Mutations in a minibinder against 5-hydroxyisourate hydrolase

The target was bacterial 5-hydroxyisourate hydrolase.

Target sequence: MTVLNRRGLLGAGSAMLAFAALGDKKALAAGSPGLTTHVLDTANGKPGEGIKIEFSVLEGDTYKLLATVTTNADGRNAQPLLTPENMKAGKYQLVFYIGEYFTKMGAQLPNPPFLEKAVIQFGMADATAHYHVPILATPWSYTTYRGS

Starting binder: SPEVRGIIKLARYYIKNEPGLPIVNDALRVLRGMLRQLAYTASRQDQRDIAVAVREINRALGQ

All structures and binding outcomes described here were computed rather than measured.

The first mutant changed E to L at position 18, in a binder loop. The glutamate formed a salt bridge with target R76 while lying near the like-charged target D74. The prediction was unfavorable, and the starting design remained the current lead. Leucine found no stable contact, so losing the salt bridge probably cost more than any relief from repulsion.

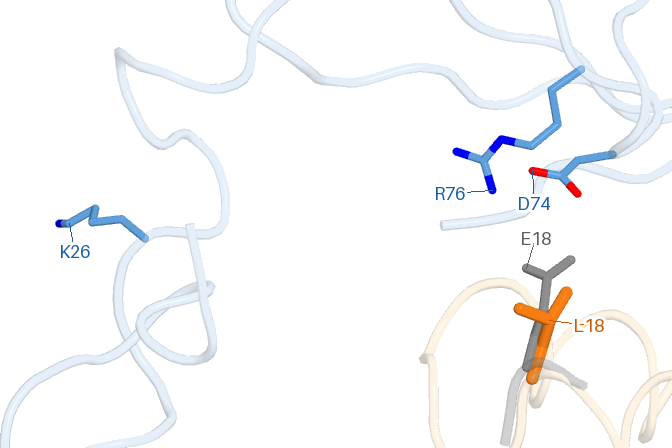
E to L at position 18, with the old side chain gray, the new one orange, and target K26, D74 and R76 blue. Each close-up shows one of several predicted models, with close polar atoms joined by dashes; only those that persist from model to model count as bonds in the text.

Next came G to K at position 6, where the binder's first helix grazed target T42, A43 and G45. With lysine introduced, binding was predicted to weaken greatly. The mutant could not be placed reliably on the target, suggesting that a long side chain had no room there.

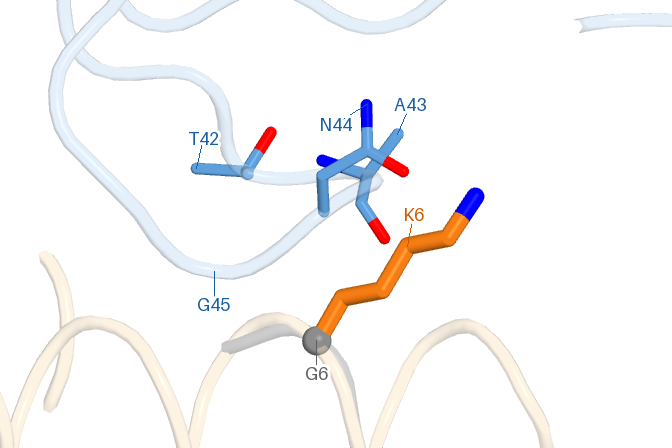
G to K at position 6, overlaid on the earlier pose beside target T42, A43, N44 and G45.

Farther along that helix, Y to L at position 14 replaced a tyrosine that lay against target H38 and L40 and hydrogen-bonded to the histidine. This mutant was predicted to be strongly affinity-enhancing and became the current lead. Leucine kept only the contact with target L40. A smaller aliphatic group may have suited that hydrophobic spot better, though the contacts alone did not explain the gain.

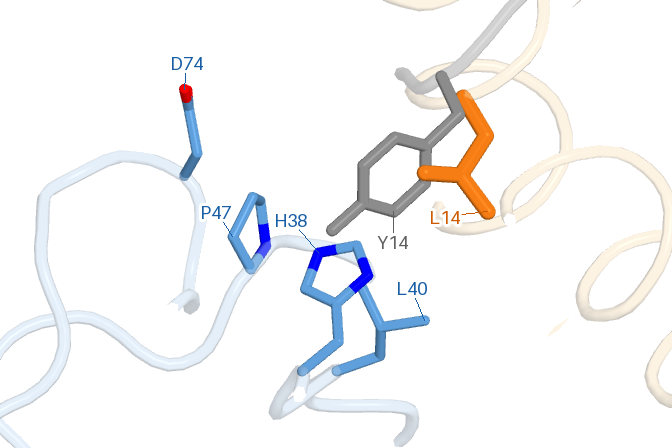
Y to L at position 14, with target H38, L40, P47 and D74.

On that background, G to H at position 6 revisited the glycine skimming target T42, A43 and G45. Given histidine, the expected binding was greatly diminished. As with lysine, no dependable pose emerged, and the shared problem was most likely bulk where the helix ran close to the target.

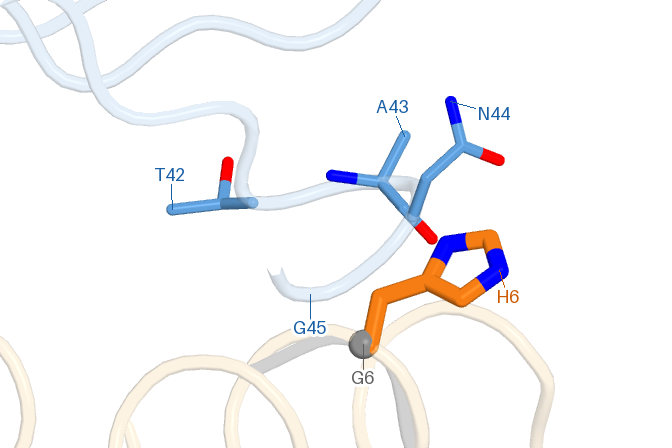
G to H at position 6, overlaid on the earlier pose beside target T42, A43, N44 and G45.

The neighboring mutation, I to N at position 7, altered a residue that only brushed target T42. Computed affinity turned out about the same, and the lead kept isoleucine. Asparagine made the same glancing contact, so this position seemed to contribute little to the interface.

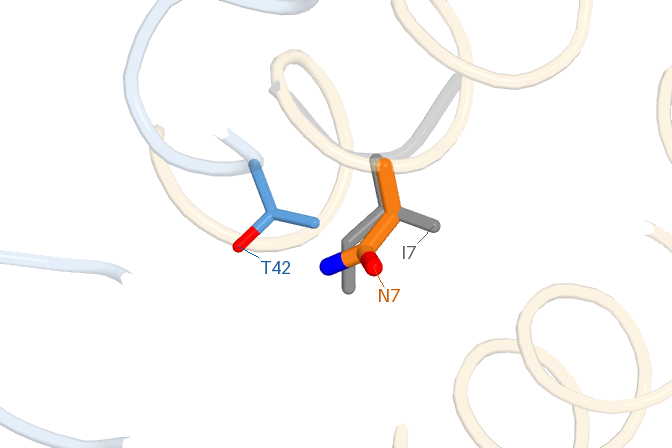
I to N at position 7, beside target T42.

Also in the first helix, Y to Q at position 13 removed a ring that rested on target P47. The predicted effect was highly unfavorable. Glutamine still reached the proline, and binder L31 gained contact with target L136. Aromatic rings stack well on proline, and a flexible amide was probably a poor substitute.

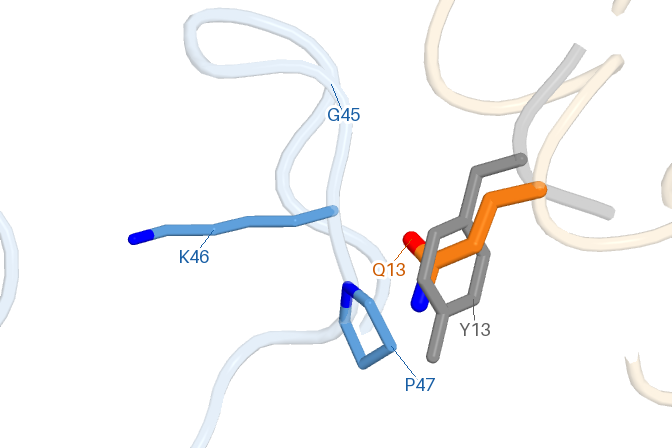
Y to Q at position 13, with target G45, K46 and P47.

Y to I at position 13 exchanged the same partner of target P47 for a branched aliphatic residue. With isoleucine in place, modelled binding weakened sharply. The side chain settled against target K46 instead, while binder D26 and L31 picked up target G147 and L136, respectively. Together, the two mutants suggested that the flat ring mattered beyond simple hydrophobicity, and tyrosine stayed.

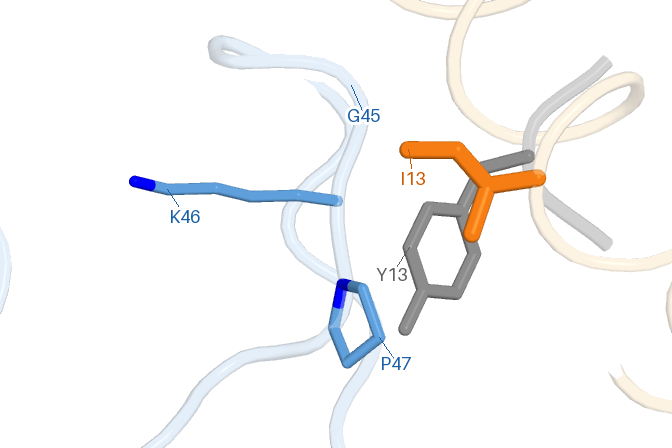
Y to I at position 13, with target G45, K46 and P47.

One helical turn back, L to Q at position 10 changed a leucine nestled among target L40, T42, G45 and K46. The prediction classed it as strongly affinity-lowering. Glutamine hydrogen-bonded to the backbone of target D41 and kept the old contacts except target T42. Elsewhere, binder I7 and L31 gained packing against target T42 and L136, respectively, and binder I23 lost target S148. The hydrogen bond presumably could not repay the cost of burying a polar amide.

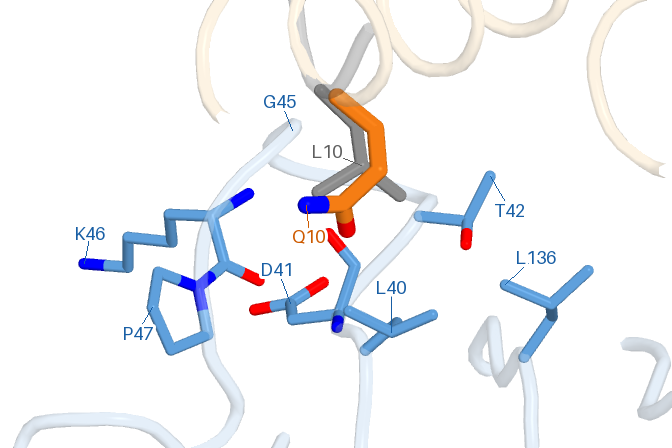
L to Q at position 10, with target L40, D41, T42, G45 and K46 among the residues shown.

In the binder's second helix, M to I at position 34 replaced a methionine leaning on target L136. Given this mutation, binding was expected to diminish, and the lead was unchanged. Isoleucine scarcely reached that leucine, and its shorter, β-branched shape may have fitted this part of the helix awkwardly.

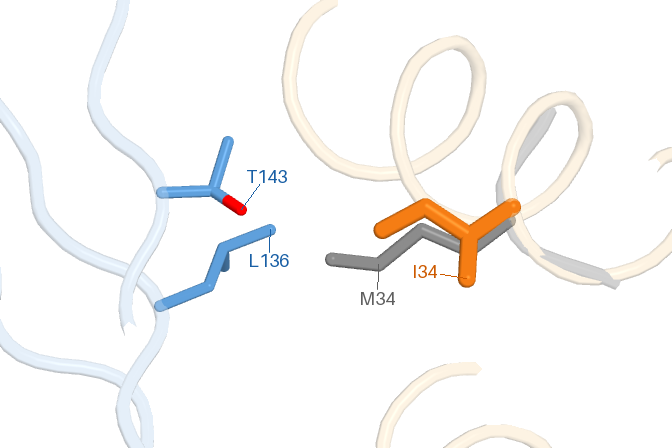
M to I at position 34, with target L136 and T143.

In the same helix, D to L at position 26 removed an aspartate hydrogen-bonded to the backbone and side chain of target S148. Predicted affinity came out lower. Leucine lay against target Y145 and G147, while binder I23 lost target S148 and binder V30 lost target L136. The new packing apparently did not make up for the missing hydrogen bonds and contacts.

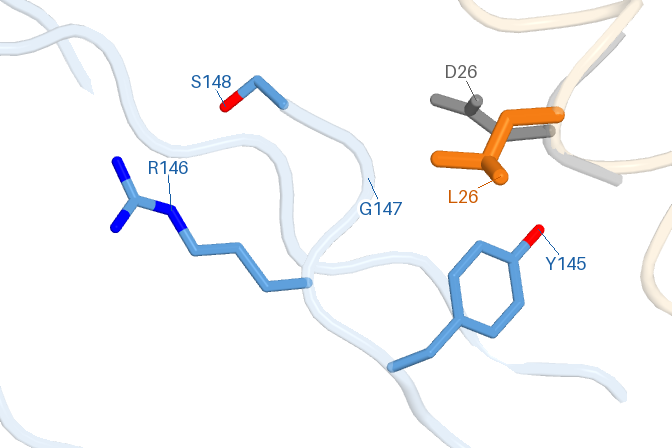
D to L at position 26, with target Y145, R146, G147 and S148.

E to L at position 18 was then made in the lead carrying L14, where the glutamate still paired with target R76 near target D74. The computed effect was again unfavorable. Leucine merely grazed target D74, and binder I23 lost target S148. The repeat supported the idea that the salt bridge mattered in both backgrounds.

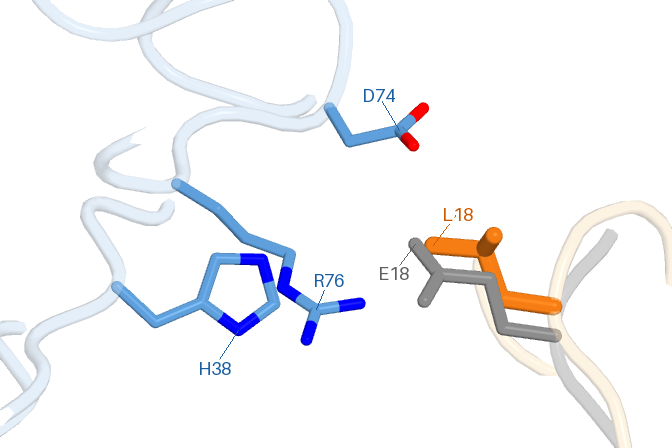
E to L at position 18, with target H38, D74 and R76.

Q to R at position 37 changed a second-helix residue that had no lasting contact with the target. With arginine introduced, binding was predicted to improve, and this mutant became the current lead. Arginine made no lasting contact either, so the contacts offered no explanation. Helix stability or longer-range electrostatics might have contributed.

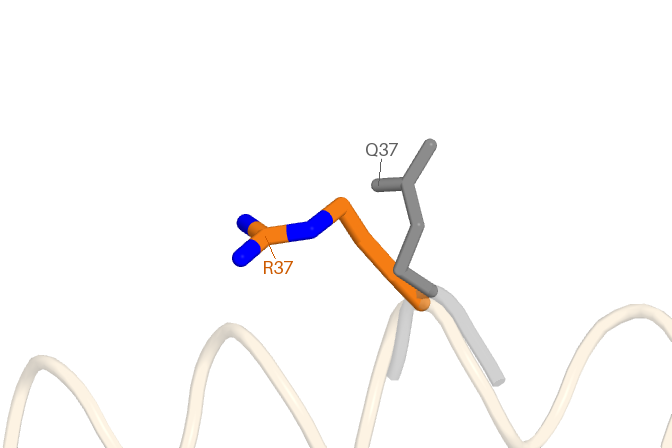
Q to R at position 37, with no target residue near enough to show.

Back in the loop, E to K at position 18 reversed the charge that faced target R76 and D74. This mutant was modelled as severely affinity-lowering and was dropped. Lysine found no steady partner, and the binder shifted on the target. Replacing attraction to target R76 with repulsion probably unsettled the original arrangement.

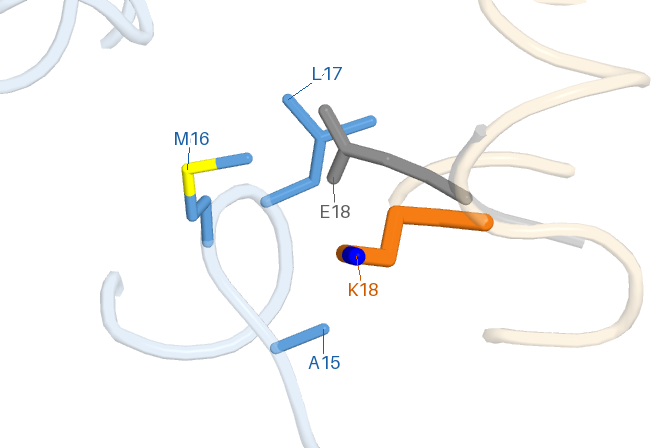
E to K at position 18, with the old binder overlaid on the new pose near target A15, M16 and L17.

I to E at position 23 altered a second-helix residue that sat against target H132 and S148. Given glutamate, the expected binding was greatly improved, making this the current lead. The new side chain kept target H132, gave up target S148, and lay against target R76, forming a salt bridge. That arginine now paired with both binder E18 and E23, the likely source of the gain.

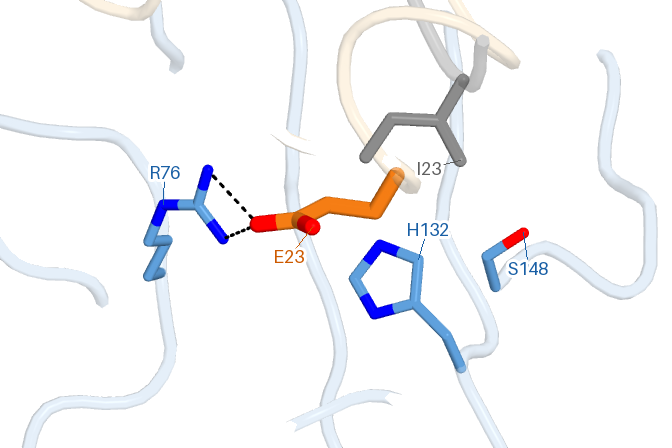
I to E at position 23, with target R76, H132 and S148.

M to N at position 34 replaced a methionine that, in this lead, touched target L136 and T143. Computed affinity turned out essentially unchanged, and methionine was retained. Asparagine made no persistent contact, so the methionine's packing looked dispensable. The earlier isoleucine penalty may therefore have reflected its shape or the different background more than lost contact.

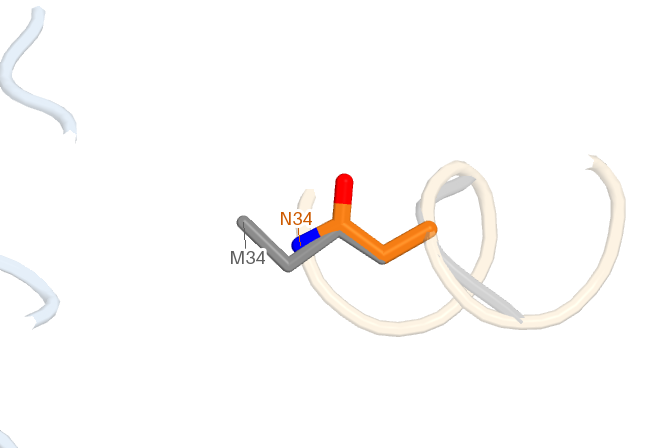
M to N at position 34, with the old binder overlaid on the new pose and no target residue near enough to show.

D to H at position 26 returned to the aspartate hydrogen-bonded to target S148. The prediction showed no appreciable effect, and the lead kept aspartate. Histidine preserved the hydrogen bonds and added packing against target Y145 and G147, although binder V30 and M34 both lost target L136. Keeping those bonds probably explained why histidine was tolerated where leucine was not.

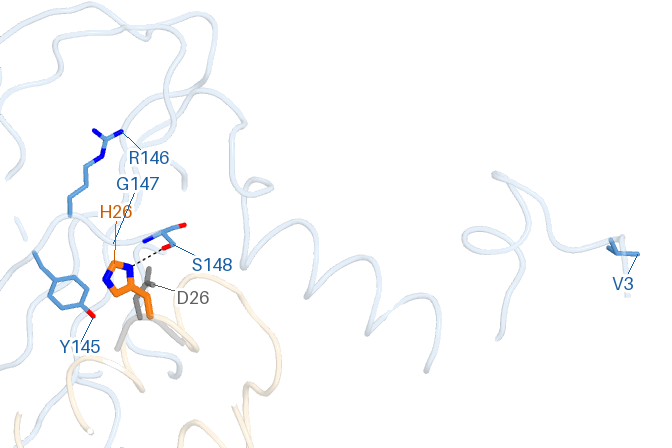
D to H at position 26, with target V3, Y145, R146, G147 and S148.

The best design overall carried Y to L at position 14, I to E at position 23 and Q to R at position 37. It was predicted to bind far better than the starting binder, with a confidently modelled interface.

Final binder: SPEVRGIIKLARYLIKNEPGLPEVNDALRVLRGMLRRLAYTASRQDQRDIAVAVREINRALGQ

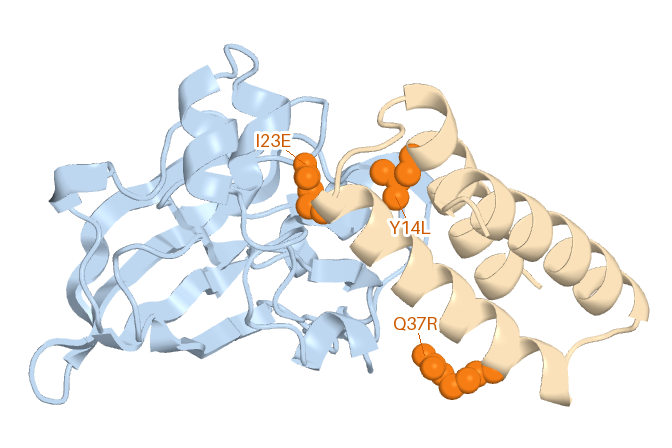
The final complex, with the target pale blue, the binder pale orange, and side chains that differ from the start as orange spheres.

In the binder's first helix, the predictions favored glycine at position 6, leucines at 10 and 14 against target L40, and an aromatic ring at 13 on target P47. They also favored glutamates at binder positions 18 and 23 around target R76, and a side chain at 26 able to hydrogen-bond to target S148. Arginine at binder position 37 helped without a steady contact, while positions 7 and 34 tolerated asparagine. Binder K9 touched target G45, and binder V30 touched target L136 and Y145, but neither was varied. The predictions argued against giving the binder bulk at 6, a polar amide at 10, a nonaromatic residue at 13, a hydrophobic or positive residue at 18, leucine at 26 or isoleucine at 34.